Client: Which surface does my binder cover? The target is the nucleoside diphosphate kinase regulator from Aestuariivirga, possibly one domain of it, and the design is an 85-residue minibinder.

Target: MNNGNARPPIVISDVDKSELSKIARSAASKLPDVAEELMIELERAEVCESGRVPLGVVRMYSVVRFTTDRGSEHSVMLVYPEDADIIRDRLSILSPMGTALIGLSEGQVMHWTDRNSQSRWLKVIEVDNQPRD

Starting design: LDVDSIDLYISNMISTGEKRIVVEPEITLEEMKKLALLYAKLTKTSESLKDSFEIKGDYVIIREAGYEFTFTVKNGKLVIEKKEL

The two are predicted to dock like this:
């Protein structure tokens, strides 16, 4: 689906792209829609060396504060599926929101399609990347 | 708790295979039912609502993505349980 608004540019580290490509391929049979969306984001991303990713960019293990089209604000850590625990605010990359968040910078708005085929958007408010050095 | 919280819980349970969660913020049964109804109205068509949402005296069922999610309140906390259809 390429008939919506242009997606904002995203930045993904070389390490994250390598690992997330493996995860997307592994998930293709069980979670085809999310896996496809993740691959689209990875293919279009500007790739940079891990140490050169700007601090305000969502990476794996970033704590991200964001708002949505439904007016709510949430804060989650973006994690690999094996580390997911939504009760502790650890959101799997293999969720629609998780896939929408990767590579975004503070202030960017991302449009995405939820599992019920509805158009949604989110806006990144704050990204906390640790370690910071 | 809000509608996006429910969406995040369901999405995570679908993607990870987790079958049961207990949500920490306190909620009454009445509040849980109102929240679940709001979620269903926002995410489902009028036609699909009949087959994918049930509200009873002490629980709610939401069917989504090939699963049945049962919402109850135990000890003042929301419990969501997932079952394959």
């Amino acid at each position: 689906m390429n008939n919506g608004n242009a997606r904002p540019p995203i930045v993904i580290s070389d390490v994250d792209k390598s690992e997330l490509s493996k995860i997307a391929r592994s998930a293709a049979s069980k979670l085809p829609d999310v896996a496809e969306e993740l691959m689209i984001e990875l293919e279009r991303a500007e790739v940079c060396e891990s140490g050169r990713v700007p601090l305000g960019v969502v990476r794996m293990y970033s704590v991200v504060r964001f708002t949505t089209d439904r007016g709510s604000e949430h804060s989650v850590m973006l994690v690999y599926p094996e580390d997911a625990d939504i009760i502790r605010d650890r959101l799997s990359i293999l969720s629609p929101m998780g896939t929408a968040l990767i590579g975004l910078s503070e202030g960017q708005v991302m449009h995405w399609t939820d599992r019920n085929s509805q158009s949604r958007w989110l806006k990144v408010i704050e990204v906390d990347n640790q370690p910071r050095d | 708790l809000d509608v996006d919280s429910i969406d995040l819980y369901i999405s995570n349970m679908i993607s990870t295979g987790e079958k049961r969660i207990v949500v920490e913020p306190e909620i009454t049964l009445e509040e849980m039912k109102k929240l679940a109804l709001l979620y269903a109205k926002l995410t489902k068509t009028s036609e699909s609502l009949k087959d994918s949402f049930e509200i009873k005296g002490d629980y709610v069922i939401i069917r989504e993505a090939g699963y049945e999610f049962t919402f109850t309140v135990k000890n003042g906390k929301l419990v969501i349980e997932k079952k394959e259809l």

Consultant: It covers a hydrophobic patch formed by target Ile86, Leu91, Leu94 and Met97, along with a polar area that includes Ser72, His74 and the positively charged Arg70, Arg115 and Arg120. The binder's first helix supplies most of the contact. Nothing here comes from an experiment: structures and binding effects alike are computed.

Client: Each mutant is compared with the incumbent, the best design so far. I'm worried Ser11Asp might wreck binding. Should I be?

Consultant: No, it is predicted to enhance it. Binder Ser11, in the first helix, hydrogen-bonds to target Arg115. Aspartate makes that a salt bridge and also rests against target Pro96, so charge pairing probably explains the gain. This mutant becomes the incumbent.

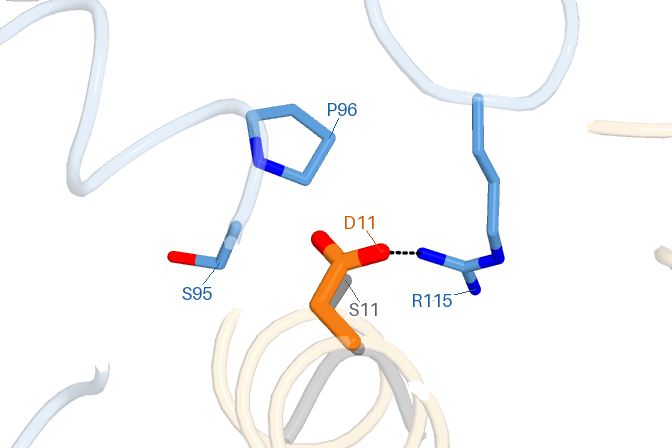
Ser11Asp with target Ser95, Pro96 and Arg115, showing the old side chain in gray, the new in orange and target residues in blue. Throughout, dashed lines are the polar contacts of just the one model drawn; the description keeps to bonds found in a majority of the models.

Client: Is the Val22Leu mutant worse at binding than the incumbent?

Consultant: No, it is predicted to be equivalent. Either side chain, on the binder's first strand, only grazes target Ile87, so the extra carbon seems to have little to work with. Val22 stays.

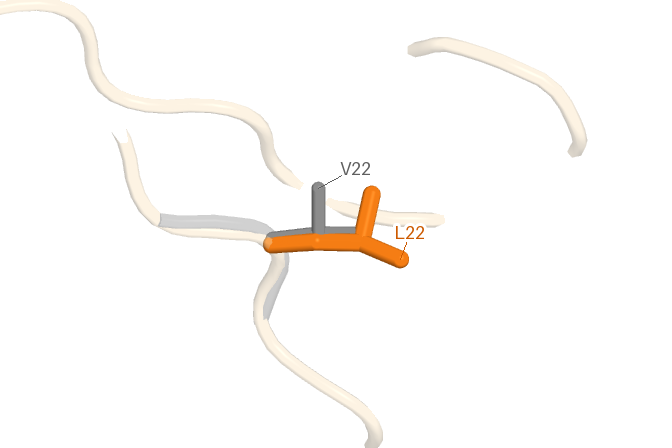
Val22Leu, with no target residue near enough to draw.

Client: Hypothetically, would Ser15Ala make binding worse or better?

Consultant: Far worse, by prediction. Ser15, in the binder's first helix, hydrogen-bonds to target Ser92 and the backbone of Leu94, and lies against that leucine. Alanine lacks the hydroxyl and hardly reaches these residues, apparently offering nothing in exchange.

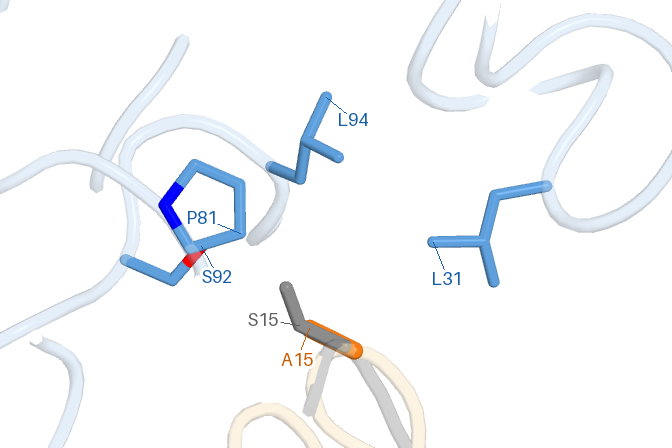
Ser15Ala with target Leu31, Pro81, Ser92 and Leu94.

Client: I am working through a panel of designs: does Asp2Asn make the binder stick better?

Consultant: No, it weakens predicted binding. Binder Asp2, in the loop before the first helix, hydrogen-bonds to target His74, whereas asparagine only brushes His74 and Ser72. The carboxylate is probably the better partner for that histidine.

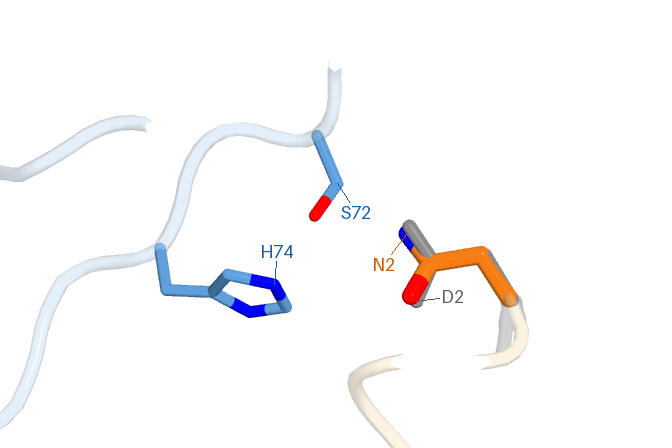
Asp2Asn beside target Ser72 and His74.

Client: Should I worry that Asp11Ile might wreck binding?

Consultant: Yes, binding is predicted to worsen greatly. Isoleucine cannot replace the aspartate's salt bridge to target Arg115, which is a plausible cause. The mutant cannot be placed reliably on the target, so its new contacts are unknown.

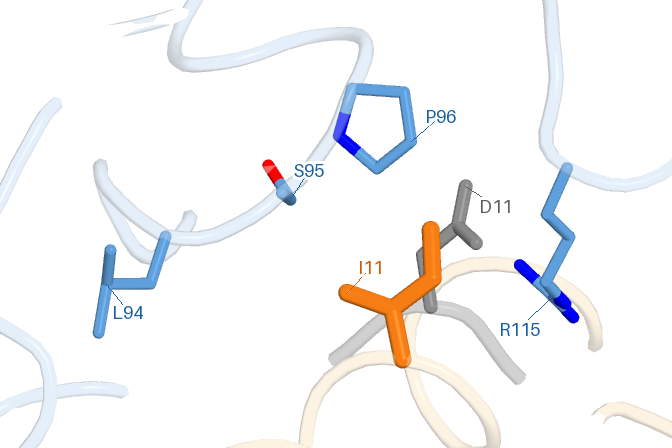
Asp11Ile with target Leu94, Ser95, Pro96 and Arg115.

Client: Does Tyr9Asn bind less well than the incumbent?

Consultant: Yes, it is modelled as worse. Both residues touch target Ile86 from the first helix, but a small amide presumably suits that hydrophobic side chain less than an aromatic ring does. Binder Asp4 also loses its salt bridge to target Arg70.

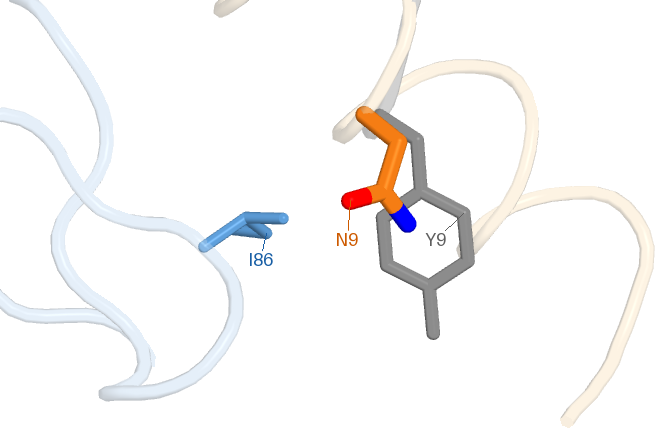
Tyr9Asn beside target Ile86.

Client: Would Asp11Gln make this a worse binder or a better one?

Consultant: Worse, the predictions say. Glutamine keeps the contact with target Pro96 but gives up the salt bridge to Arg115. That suggests polarity alone cannot stand in for the negative charge.

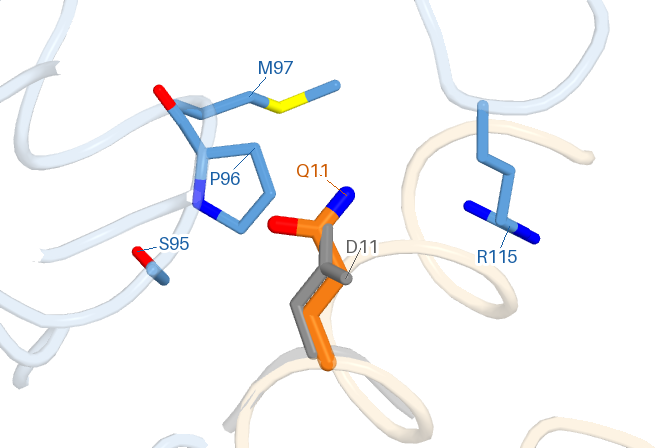
Asp11Gln with target Ser95, Pro96, Met97 and Arg115.

Client: In your view, does Glu64Asn make the binder stick better?

Consultant: Yes, it improves predicted binding. Glu64, on the binder's third strand, forms a salt bridge with target Arg115, while asparagine hydrogen-bonds to both Arg115 and Asn116. With binder Asp11 already pairing with that arginine, a neutral group linking both residues may be worth more than another charge. The edit joins Ser11Asp in the incumbent.

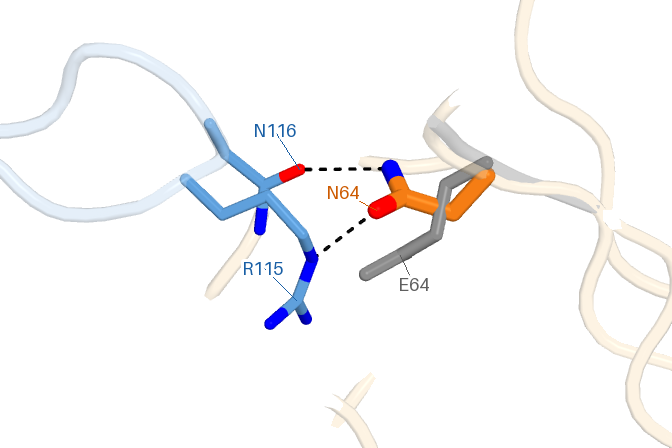
Glu64Asn beside target Arg115 and Asn116.

Client: I'm worried about Ser15Val. Should I be?

Consultant: No, it seems to leave predicted binding alone. The serine's hydrogen bonds to target Ser92 and Leu94 go, but valine nestles against target Leu31, Leu94 and Ser95. Nonpolar contact probably repays the loss, which alanine is too small to do. The incumbent keeps serine.

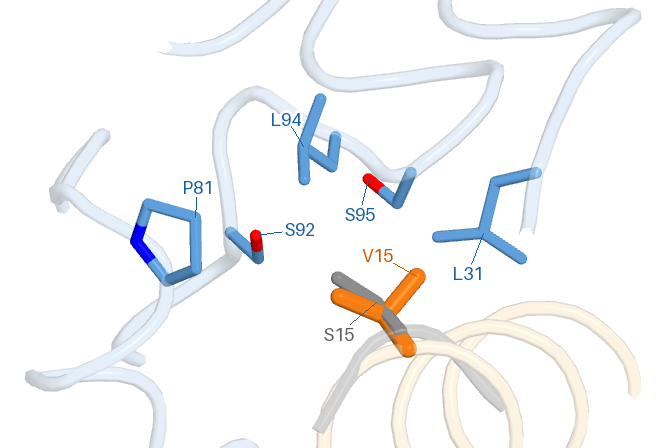
Ser15Val with target Leu31, Pro81, Ser92, Leu94 and Ser95.

Client: Is the Ile10Val mutant worse than the incumbent?

Consultant: Yes, its computed binding is far worse. Binder Ile10, in the first helix, leans against target Arg115, and valine, one carbon smaller, keeps no steady contact with the target. The isoleucine may help hold the arginine in place for its polar partners.

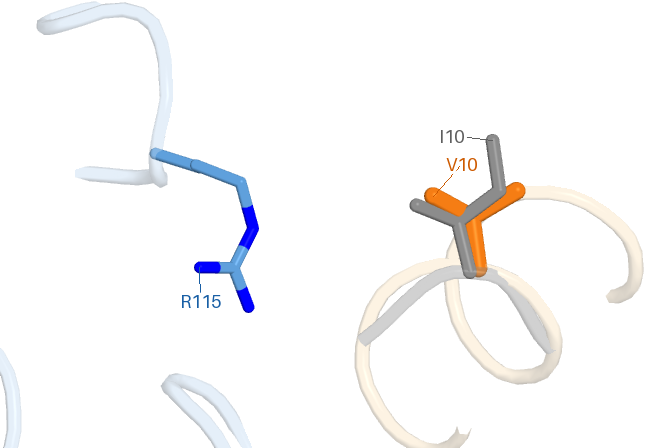
Ile10Val beside target Arg115.

Client: Suppose the edit is Tyr9Glu: worse or better?

Consultant: Worse, as modelled. Glutamate still meets target Ile86, but binder Leu8 loses contact with target His74, and binder Ile21 with target Ile87. As with asparagine, a polar replacement seems a poor match for this hydrophobic spot.

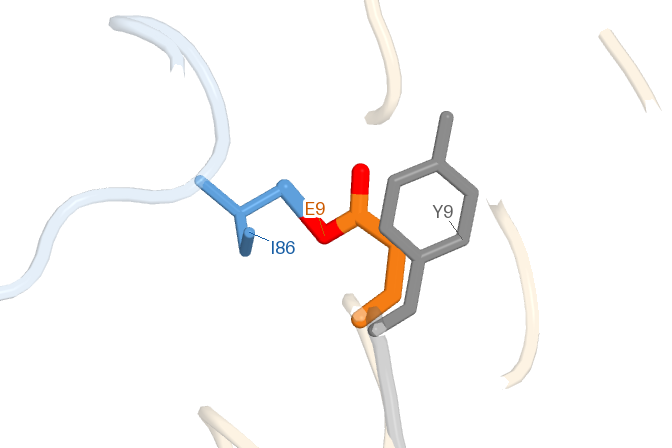
Tyr9Glu beside target Ile86.

Client: Does Ala65Tyr help the binder stick?

Consultant: No, it is expected to make binding far worse. Binder Ala65, in a loop, scarcely reaches target Arg115. Tyrosine presses against target Arg115 and Asn116 and hydrogen-bonds to the latter, but binder Asp7 loses its salt bridge to Arg115. The bulky ring may disturb a network worth more than the contacts it adds.

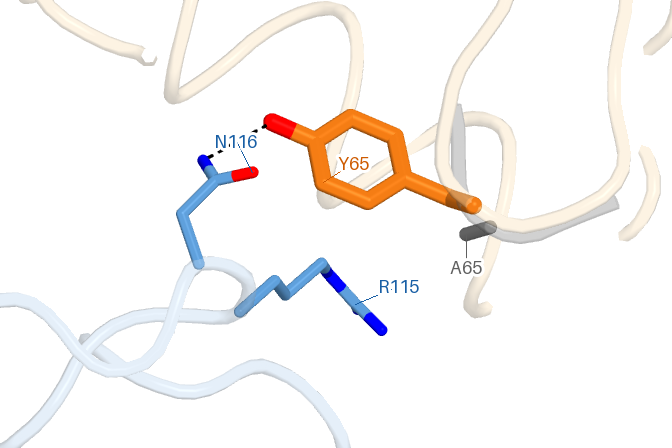
Ala65Tyr with target Arg115 and Asn116.

Client: Could Asp11Ser wreck binding?

Consultant: Yes, binding is predicted to fall sharply. Restoring the starting serine leaves a hydrogen bond to target Arg115 in place of the salt bridge and the Pro96 contact. This again points to the charge, now with binder Asn64 present.

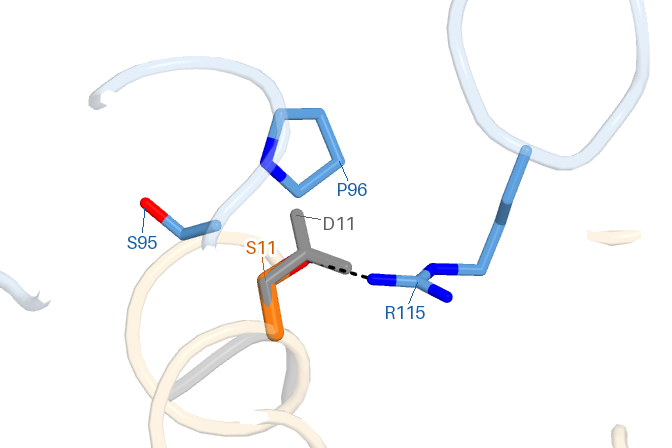
Asp11Ser with target Ser95, Pro96 and Arg115.

Client: Is Val22Ile a worse binder than the incumbent?

Consultant: No, the two are equivalent in the predictions. Isoleucine, like valine and leucine, only skims target Ile87, so this position appears peripheral. Valine remains.

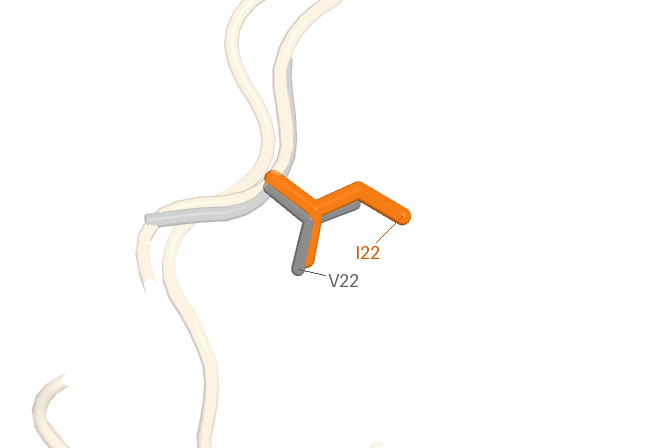
Val22Ile, with no target residue close enough to show.

Client: Hypothetically, would Ile14Glu make binding worse or better?

Consultant: Worse, by prediction. Ile14, in the binder's first helix, has only marginal contact with target Leu31 and Arg115. Glutamate gains a salt bridge to Arg115, but binder Asp7 loses its own, and binder Tyr39 loses its hydrogen bond to the same arginine. The new acid seems to compete with existing partners.

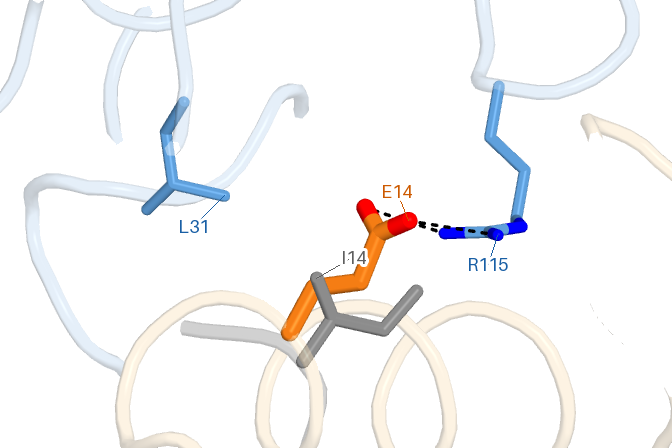
Ile14Glu with target Leu31 and Arg115.

Client: What is your view of Thr43Asn: does it make the binder stick better?

Consultant: Yes, it improves computed binding. Thr43, in the binder's second helix, hydrogen-bonds through its backbone to target Gln118. Asparagine instead bonds to target Arg70 and Asn116, and its amide, able to both donate and accept hydrogen bonds, probably suits that pair. The edit is carried into the incumbent.

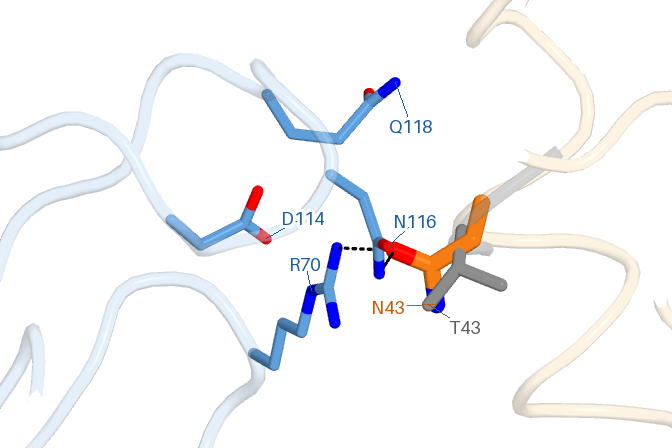
Thr43Asn with target Arg70, Asp114, Asn116 and Gln118.

Client: Should I be worried about Ser48Asn?

Consultant: No, predicted binding is about the same. Binder Ser48, in a loop, only grazes target Asn116, and asparagine makes no lasting contact, so there seems little to lose. Serine stays.

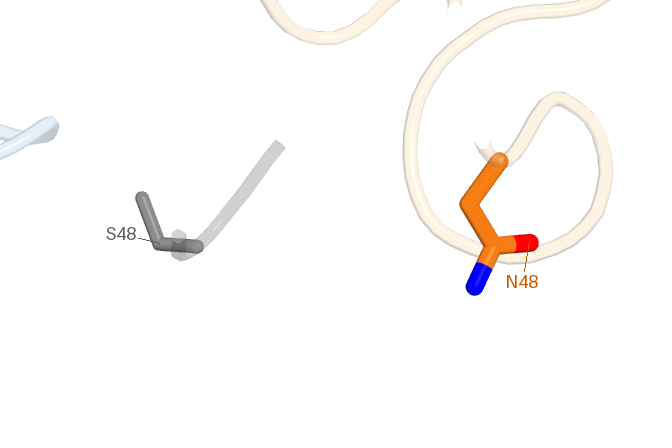
Ser48Asn, with the old binder laid onto the new pose and no target residue near enough to draw.

Client: Is the Ser5Asp mutant worse at binding than the incumbent?

Consultant: No, it is modelled as equivalent. Both residues sit in the first helix, hardly touching target His74, and the added charge finds no salt bridge. The edit is not kept.

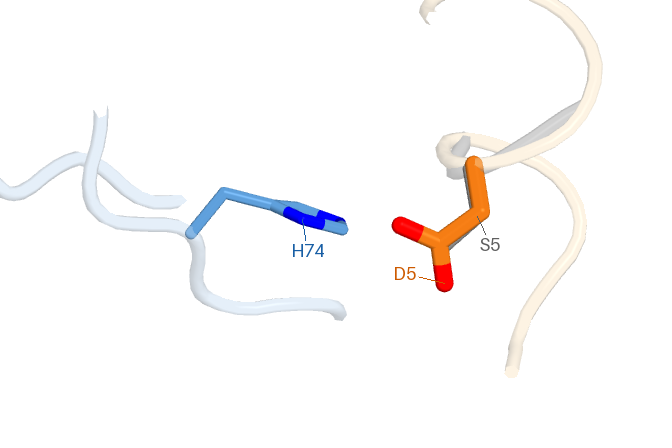
Ser5Asp beside target His74.

Client: Would Asn12His make binding worse or better?

Consultant: Neither, by prediction. Binder Asn12, in the first helix, lies against target Ile86 and Leu91 and hydrogen-bonds to the backbone of Ser92. Histidine instead meets target Ala84, Asp85 and Ile86, while binder Ser15 loses its bond to target Ser92. Gains and losses apparently cancel, and the incumbent stands.

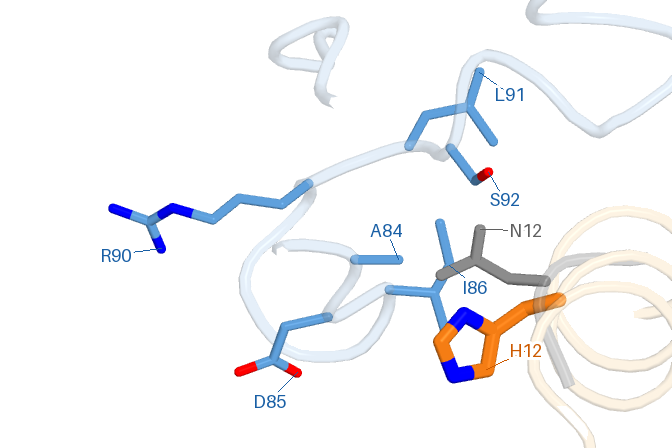
Asn12His with target Ala84, Asp85, Ile86, Arg90, Leu91 and Ser92.

Client: Which design is best overall?

Consultant: The one carrying Ser11Asp, Glu64Asn and Thr43Asn. It is predicted to bind far better than the starting design, and its interface is modelled with confidence.

Final design: LDVDSIDLYIDNMISTGEKRIVVEPEITLEEMKKLALLYAKLNKTSESLKDSFEIKGDYVIIRNAGYEFTFTVKNGKLVIEKKEL

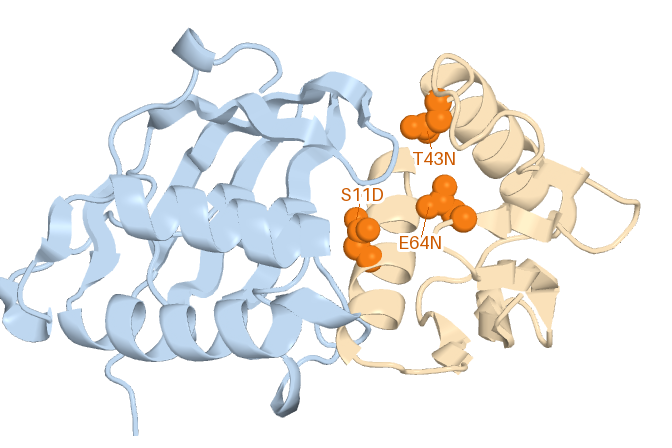
The whole final complex, with the target pale blue, the binder pale orange and the side chains from Ser11Asp, Thr43Asn and Glu64Asn as orange spheres.

Client: So what does this target want from a binder?

Consultant: The predictions favor a carefully arranged set of partners for target Arg115. On the binder, that means a negative charge at position 11, where aspartate beats serine, glutamine and isoleucine, and the full reach of Ile10, alongside Asp7 and Tyr39. They also favor asparagines at binder positions 43 and 64, which share target Asn116 and bond to Arg70 and Arg115 respectively.

Elsewhere, they prefer binder Asp2 facing target His74 and the aromatic Tyr9 against target Ile86. Binder position 15 appears to need either a hydroxyl for hydrogen bonding or enough nonpolar bulk to meet target Leu94. Binder Asp4 pairs with target Arg120 and binder Leu8 covers the hydrophobic patch, though no mutant tests either.

They argue against trimming binder Ile10 to valine or Ser15 to alanine, putting asparagine or glutamate at position 9, and crowding target Arg115 with another acid at 14 or a large ring at 65. The edits tried at binder positions 5, 12, 22 and 48 make little predicted difference. Around Arg115 especially, weigh any new contact against the ones it displaces.